Client: What stands out at this site on the DsrH/TusB family sulfur metabolism protein from Methylicorpusculum?

Consultant: An arginine, sharing a helix with an aspartate and exposed hydrophobic side chains. Every structure and binding effect here is computed, and none is measured.

Client: The target sequence is: MLHLVFESSPEPIVLERIDKGDDVVFIGMSVQRLISQAFKEKIRGLSKEIKWYALQDALLIHGIQPSEFPDNIEVIGYLDLIRLTTVNEVIHSWS
The starting antibody Fv is: VH: QVQLVQSGAEVRKPGASVKVSCKASGDTSTDYLISWVRQAPGQGLEWMGSIDPVYGAAAYAQKFQGRVTITADESTSTAYMELSSLRSEDTAIYYCARQVILAHPLPSWGKGTLVTVSS VL: DIQMTQSPSTLSASIGDRVTITCRASEGINIKVAWYQQKPGKAPKLLIYKASTLESGAPSRFSGSGSGTDFTLTISSLQPDDFATYYCQQTLIEFLTFGGGTKLEIK

The two are predicted to dock like this:
């Protein structure tokens, strides 16, 4: 399952609904979550089979450098995002 | 194993356009983008852009935005790069390569197409 | 854009030498670096990705290291087949950039 996370507010429901093998992409204001210590602690306790991504354009708009967030979060571009949306049969958007 | 077969050498005058083809044969996995990288004589490698050959979406280096068009025909497993408004400094070898999605290295390359721009 | 600065631009060495080539990124890229070998008249060949992972079929005398902004390609004992030009590439983002290259020549 692909999770597209737009909301900047923490959503306990989003993190509780993620399962092993899911892809999670932070888009828009939600990239501000990546530098939160509380979020960093939360994702350390989740399955290592969850794949975490952040959209580069969102990082640039919000002035976030890759060195400021966990190294298991991959930076992706527009072509990568399109491919993620096409290889996942189920897509859920969180706002 | 994939083979990337490129079209033959081209000669053009300044101001013209050139279109280079890249046909994938063998391993036809859809887990790759096709990237275009050029190399002027005695110079380094310069990325021009990439395309998703399944969905036709392309990304371009800022330097080439407005002059380069990258397209793909999935039915023939062929990508194309067209460069317009040619200048003498566009004389180069033009490579196509498979780009790994999400990870971005280039594990497979075509042999290159020499494009010469001369007055 | 993320610039990759490669040094030296030219390196002379003898067979059997230990050779190091460096690459510096303009900003932190974690381990998102690939290294390529290019021989005259040939396309580049992927040697290393993720800074230190050797590509299948590449000789074990090649190794990579580094994290953040500073990266190194090492050839432990130079062989005749290793005289070529070497390029680093950032792989952090889909907008690819390469180092300027290091030409490795016979001393």
């Amino acid at each position: 399952m692909l999770h597209l996370v737009f909301e900047s507010s923490p959503e306990p429901i989003v993190l509780e609904r993620i399962d092993k093998g899911d892809d999670v992409v932070f888009i828009g204001m939600s990239v501000q979550r990546l530098i939160s210590q509380a979020f960093k602690e939360k994702i350390r306790g989740l399955s290592k089979e969850i794949k975490w991504y952040a959209l580069q354009d969102a990082l640039l708009i919000h002035g976030i450098q890759p060195s400021e967030f966990p190294d298991n979060i991959e930076v992706i571009g527009y072509l990568d995002l399109i491919r993620l949306t096409t290889v996942n049969e189920v897509i859920h958007s969180w706002s | 194993q994939v083979q990337l077969v490129q079209s033959g050498a081209e000669v053009r005058k300044p101001g013209a356009s050139v279109k280079v083809s890249c046909k994938a044969s063998g391993d036809t996995s859809t887990d790759y983008l096709i990237s275009w990288v050029r190399q002027a004589p005695g110079q380094g490698l310069e990325w021009m852009g990439s395309i998703d050959p399944v969905y036709g979406a392309a990304a371009y280096a800022q330097k080439f935005q407005g002059r380069v068009t990258i397209t793909a025909d999935e039915s023939t497993s062929t990508a194309y790069m067209e460069l317009s408004s040619l200048r003498s400094e566009d004389t180069a070898i033009y490579y196509c390569a498979r780009q790994v999605i999400l990870a971005h290295p280039l594990p497979s390359w075509g042999k290159g197409t020499l494009v010469t721009v001369s007055s | 854009d993320i610039q990759m600065t490669q040094s030296p631009s030219t390196l002379s060495a003898s067979i059997g030498d230990r050779v190091t080539i460096t690459c510096r990124a303009s900003e932190g890229i974690n381990i998102k670096v690939a290294w390529y070998q290019q021989k005259p008249g040939k396309a580049p060949k992927l040697l290393i990705y993720k800074a230190s992972t050797l590509e299948s079929g590449a000789p074990s005398r090649f190794s990579g290291s580094g994290s953040g902004t500073d990266f190194t390609l090492t050839i432990s004992s130079l062989q005749p087949d290793d005289f070529a030009t070497y390029y680093c590439q950032q792989t952090l983002i889909e907008f690819l950039t390469f180092g300027g290259g290091t030409k490795l020549e016979i001393k």
How do they meet?

Consultant: I number each chain sequentially, marking antibody residues HC (heavy) or LC (light) and leaving target residues unprefixed. That arginine, R83, forms a salt bridge with HC D52. HC L102 rests against Y53, I76, D80 and L84, while HC H104 hydrogen-bonds to D80. LC K32 pairs with E74, and LC E94 hydrogen-bonds to the backbone of Y78, L79 and D80. Each mutant is compared with the parent, the best design so far.

Client: Is HC L102M a gain-of-affinity substitution?

Consultant: No, predicted affinity is essentially unchanged. Methionine loses leucine's contacts with Y53 and I76 but still touches L84 and keeps the backbone hydrogen bond to D80. Another flexible hydrophobic side chain apparently suffices.

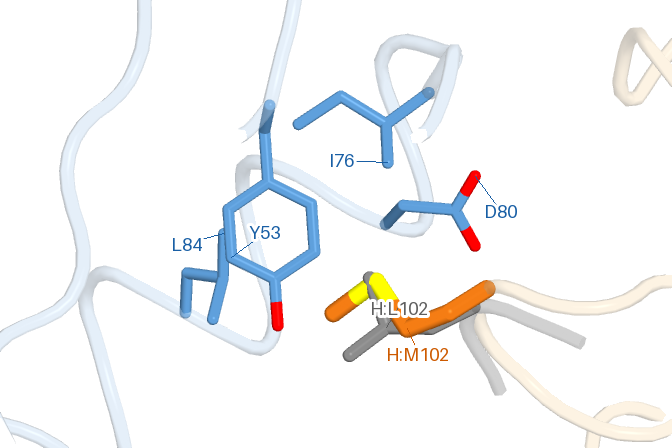
HC L102M beside Y53, I76, D80 and L84, with the old side chain gray, the new one orange and target residues blue. Each close-up shows one of several predicted models, with close polar atoms joined by dashes; some don't hold up in repeat predictions, and the text doesn't count them.

Client: Is the HC H104K/LC L92I mutant worse at binding than the parent?

Consultant: No, they're predicted to be comparable. HC K104 exchanges the D80 hydrogen bond for one to the V75 backbone, and LC I92 keeps P66 but loses V75. Elsewhere, HC D31 gains a salt bridge with R83 while LC E94 loses some backbone bonds, so the changes may cancel.

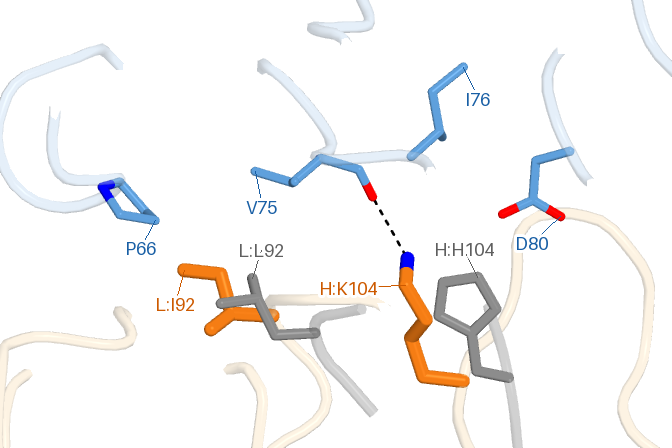
HC H104K/LC L92I with P66, V75, I76 and D80.

Client: Is HC A57F/LC K32Y/I93S harmful or helpful to the complex?

Consultant: Very harmful, by prediction, and no reliable binding arrangement emerges. Tyrosine cannot reproduce LC K32's salt bridge with E74, serine offers Q56 less surface than LC I93, and HC F57 adds bulk near L79 and I82. Any of these could contribute.

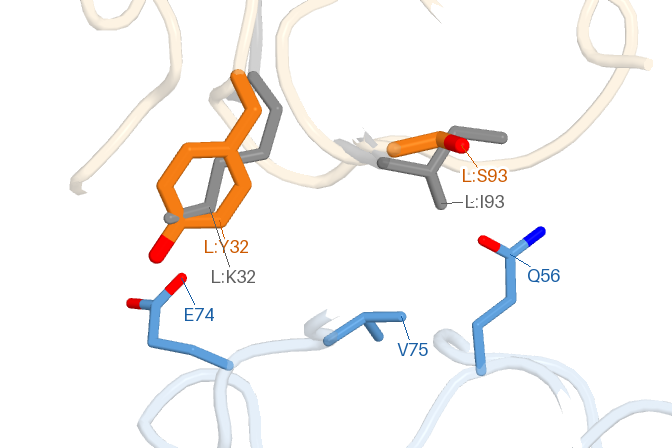
LC K32Y/I93S laid onto the parent's pose, with Q56, E74 and V75.

Client: Does HC I101R raise affinity?

Consultant: No, it reduces predicted affinity. Isoleucine in CDR-H3 lies against R83; arginine brings a like charge there, and the HC D52 salt bridge with R83 disappears. Repulsion probably disturbs that pairing.

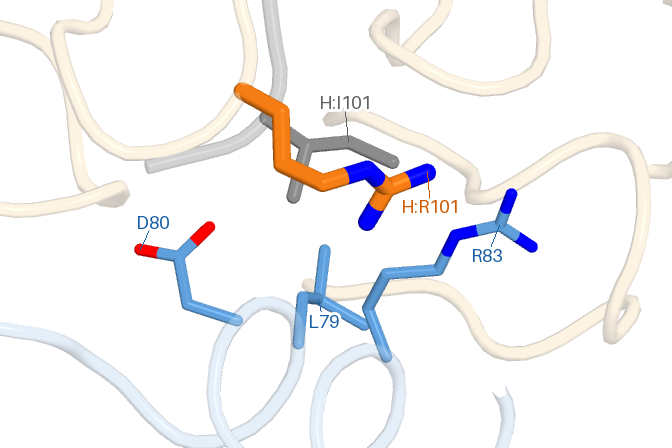
HC I101R with L79, D80 and R83.

Client: Does HC V54T/L102M/LC N30K bind worse than the parent?

Consultant: No, modelled binding is similar. HC T54 only grazes R83, as valine does, and HC M102 keeps leucine's contacts this time. LC K30 gains a salt bridge with D71 and hydrogen bonds to the P66, F69 and P70 backbone. The contacts don't explain why that brings no net gain.

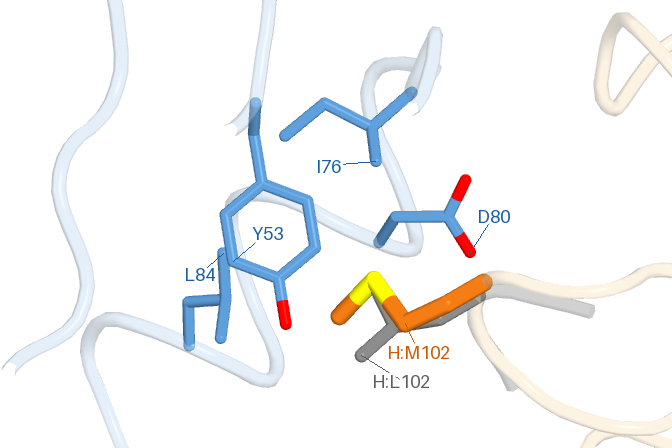
HC L102M with Y53, I76, D80 and L84.

Client: Does HC D31T hurt or help?

Consultant: It's predicted to hurt, leaving the binding geometry uncertain. The CDR-H1 aspartate hardly contacts R83 in the parent, but its negative charge may attract the arginine from a distance, which threonine cannot do.

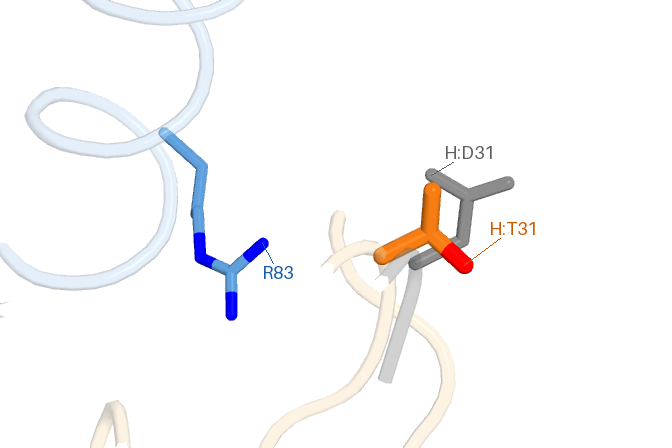
HC D31T near R83.

Client: Is there an affinity gain from HC D31S/A57F?

Consultant: No, computed affinity falls sharply, without a dependable model of the complex. The charge near R83 is removed again, and phenylalanine replaces an alanine that skims L79 and I82. HC A57F appears in both large losses so far, but never alone, so its share is unknown.

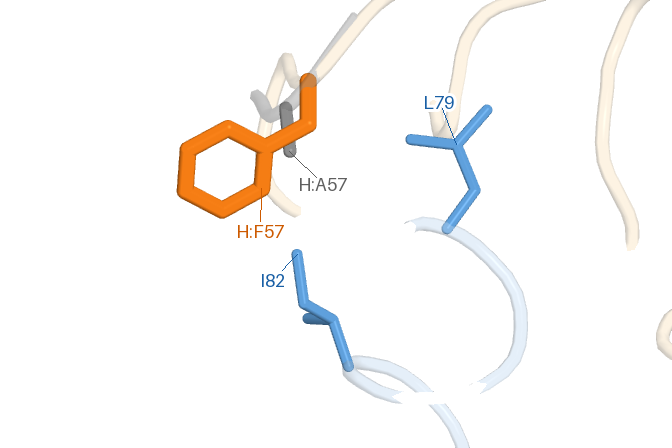
HC A57F with L79 and I82.

Client: Is HC D52S a weaker binder than the parent?

Consultant: Yes, far weaker in the prediction, with no trustworthy placement on the target. Serine is too short and lacks the charge to replace this CDR-H2 salt bridge with R83. As a single substitution, it suggests the pair anchors the interface.

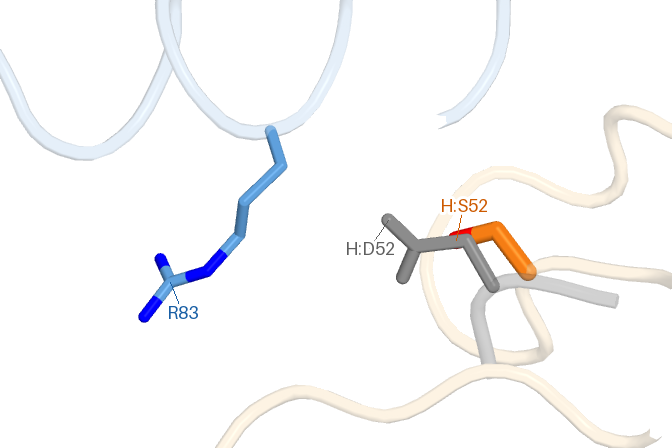
HC D52S with R83.

Client: Is HC H104T harmful or helpful?

Consultant: Harmful, as modelled, and the complex becomes uncertain. Histidine touches and hydrogen-bonds to D80. Threonine is probably too short to reach either that carboxylate or the V75 backbone that lysine finds.

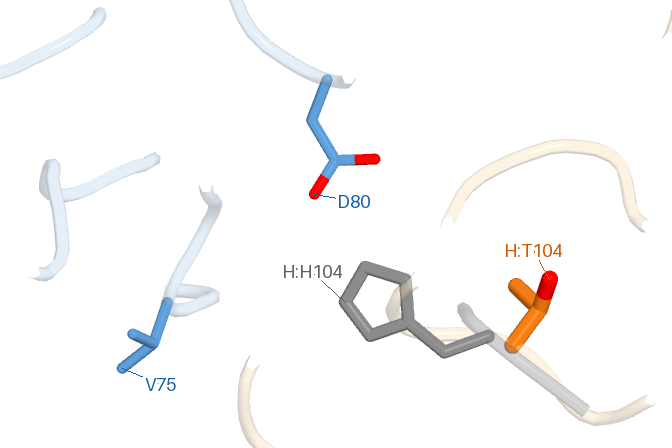
HC H104T laid onto the parent's pose, with V75 and D80.

Client: Does HC S50A/LC K32R improve affinity?

Consultant: No, predicted affinity drops, and the antibody's position is unclear. HC S50, at the fringe of L79, loses its hydroxyl. LC R32 keeps the charge that pairs with E74 but changes its shape. I can't separate the two effects.

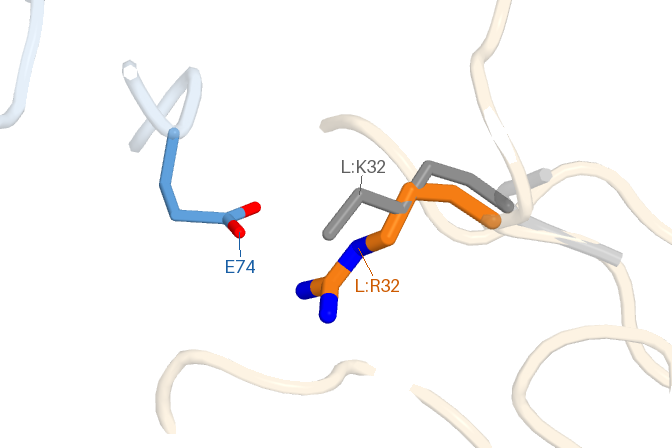
LC K32R with E74.

Client: Is HC H104R/LC I93V worse than the parent?

Consultant: No, they're comparable in the predictions. HC R104 forms a salt bridge with D80 and bonds to the V75 backbone, and LC V93 still touches Q56. Lost contacts at HC L102 and LC E94 may offset the new pairing.

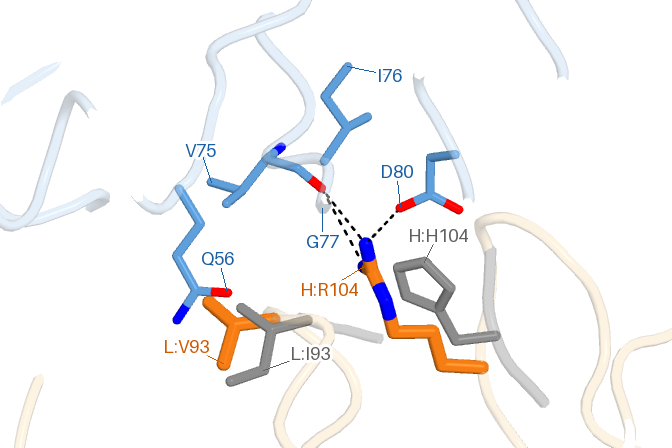
HC H104R/LC I93V with Q56, V75, I76, G77 and D80.

Client: Does HC A103K/LC N30R harm or help the complex?

Consultant: It's predicted to help, and becomes the parent. In CDR-L1, asparagine only brushes D71, whereas LC R30 forms a salt bridge with it and hydrogen-bonds to the P70, D71 and I73 backbone. Arginine can donate to several carbonyls at once, perhaps suiting this loop better than lysine. HC 103 has no consistent contact before or after, though its new charge could contribute.

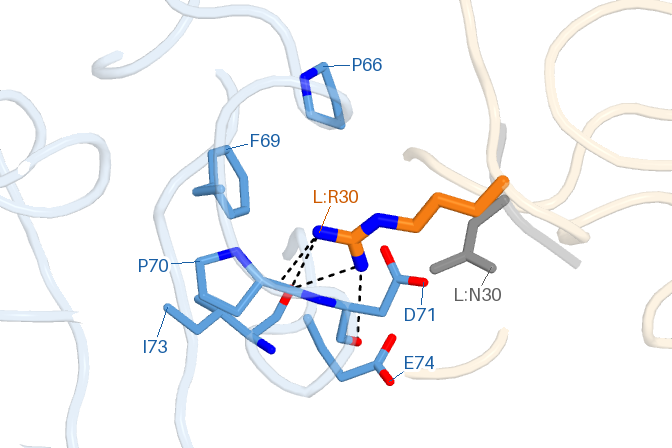
LC N30R with P66, F69, P70, D71, I73 and E74.

Client: Is HC Y55N a gain-of-affinity substitution?

Consultant: Yes, predicted affinity improves, and it is carried forward. In the current parent, tyrosine leans on I82 and T86. Asparagine keeps I82 and hydrogen-bonds to T86, while HC V54 now meets R83 and HC A57 meets I82. The smaller side chain seems to let CDR-H2 settle closer to the helix.

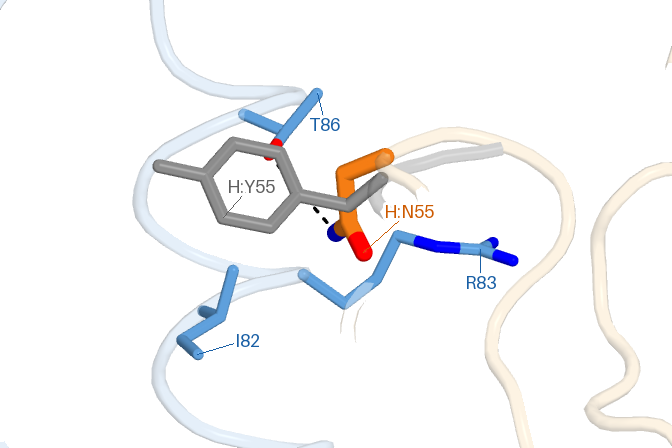
HC Y55N with I82, R83 and T86.

Client: Is HC A57W worse at binding than this parent?

Consultant: No, computed binding is about level, so alanine stays. Tryptophan keeps I82 and adds Y78 without evident benefit. A large ring fits in this background, so bulk alone is a doubtful explanation for the HC A57F mutants.

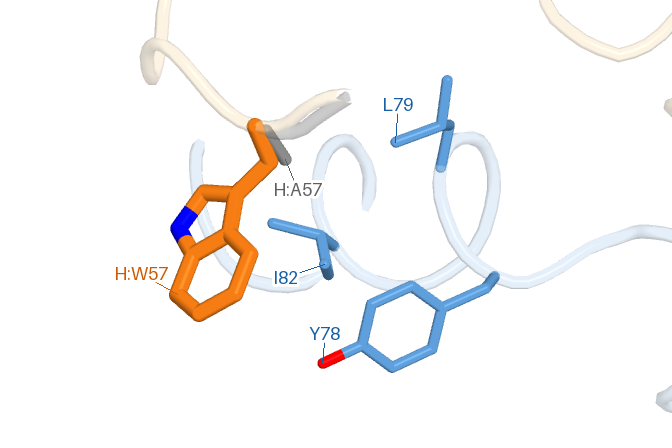
HC A57W with Y78, L79 and I82.

Client: Is HC N55Y/A57G harmful or helpful?

Consultant: Harmful, according to the prediction. The restored tyrosine touches R83 and T86 without asparagine's hydrogen bond, and glycine loses alanine's contact with I82. That fits the earlier preference for HC N55, though glycine may add to the cost.

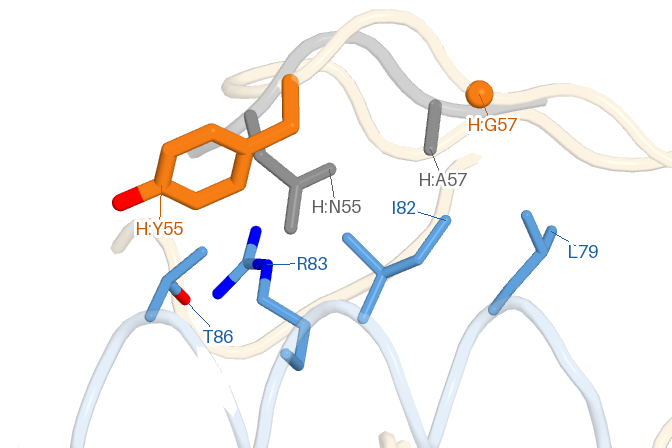
HC N55Y/A57G with L79, I82, R83 and T86.

Client: Does LC E94D increase affinity?

Consultant: No, modelled affinity hardly moves. The shorter CDR-L3 acid keeps backbone bonds to L79 and D80 but loses Y78. Either carboxylate plausibly caps the exposed amides at the start of this helix, despite the like charge of D80 nearby.

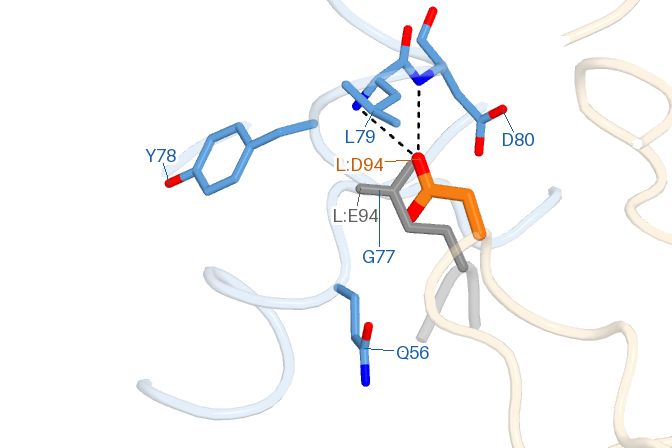
LC E94D with Q56, G77, Y78, L79 and D80.

Client: Does HC I101V bind less well than the parent?

Consultant: No, they're expected to bind similarly. Valine keeps isoleucine's contact with R83. An uncharged, branched side chain seems sufficient, even one carbon smaller.

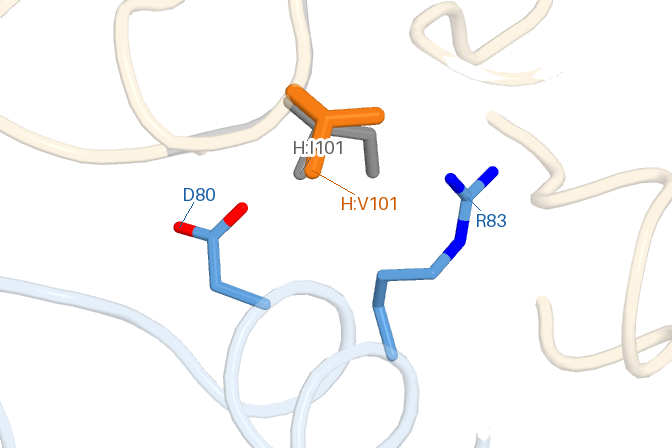
HC I101V with D80 and R83.

Client: Is HC L102F/LC I93H/F95W harmful or helpful to the complex?

Consultant: Helpful, by prediction, so it becomes the parent. HC F102 keeps Y53, D80 and L84 and adds I76, which leucine misses in the preceding design. LC H93 extends from Q56 to L60, and LC W95 covers both where phenylalanine scarcely reaches Q56. The rings probably bury more surface, but none can be credited individually.

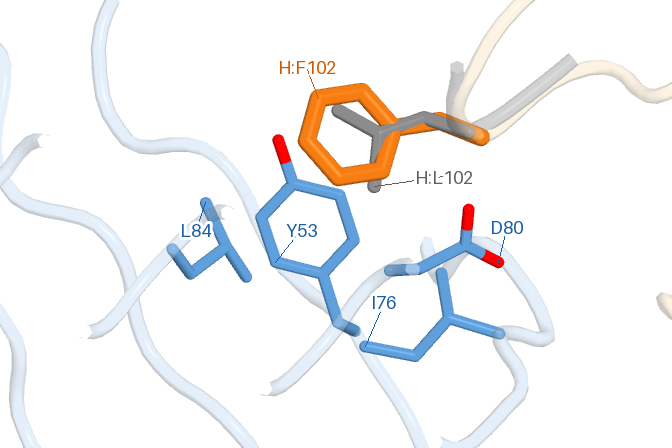
HC L102F with Y53, I76, D80 and L84.

Client: Which design is best overall?

Consultant: That one, predicted to bind far better than the start, with a confidently modelled interface. It carries HC Y55N/L102F/A103K and LC N30R/I93H/F95W, and here HC K103 joins LC K32 in pairing with E74.

Its sequence is: VH: QVQLVQSGAEVRKPGASVKVSCKASGDTSTDYLISWVRQAPGQGLEWMGSIDPVNGAAAYAQKFQGRVTITADESTSTAYMELSSLRSEDTAIYYCARQVIFKHPLPSWGKGTLVTVSS VL: DIQMTQSPSTLSASIGDRVTITCRASEGIRIKVAWYQQKPGKAPKLLIYKASTLESGAPSRFSGSGSGTDFTLTISSLQPDDFATYYCQQTLHEWLTFGGGTKLEIK

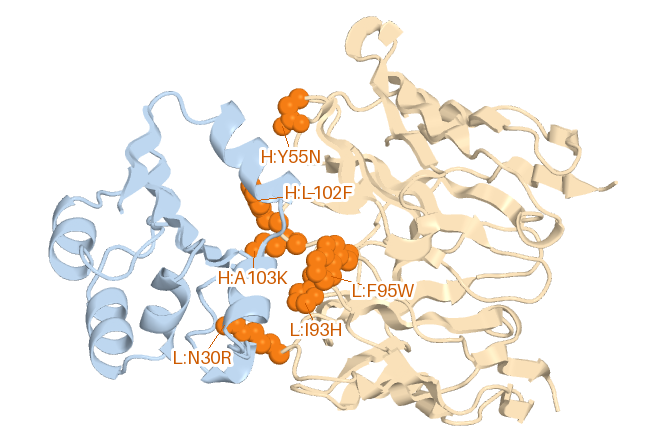
The whole final complex, target pale blue and binder pale orange, with side chains that differ from the start as orange spheres.

Client: What does this target want from a binder?

Consultant: Around R83, the predictions favor aspartates at HC 52 and 31 and an uncharged, branched residue at HC 101. Along the same helix, they favor asparagine at HC 55 for T86, an acid at LC 94 for the backbone, and a polar residue at HC 104 long enough to reach D80 or V75.

HC 102 suits a hydrophobic side chain against Y53, I76 and L84. The best combination has phenylalanine there, rings at LC 93 and 95 over Q56 and L60, arginine at LC 30 for the D71 loop, and lysines at LC 32 and HC 103 for E74.

The predictions argue against removing the acids near R83, putting a positive charge at HC 101, or shortening HC 104 to threonine. Replacing LC K32 is also suspect, although it never changes alone.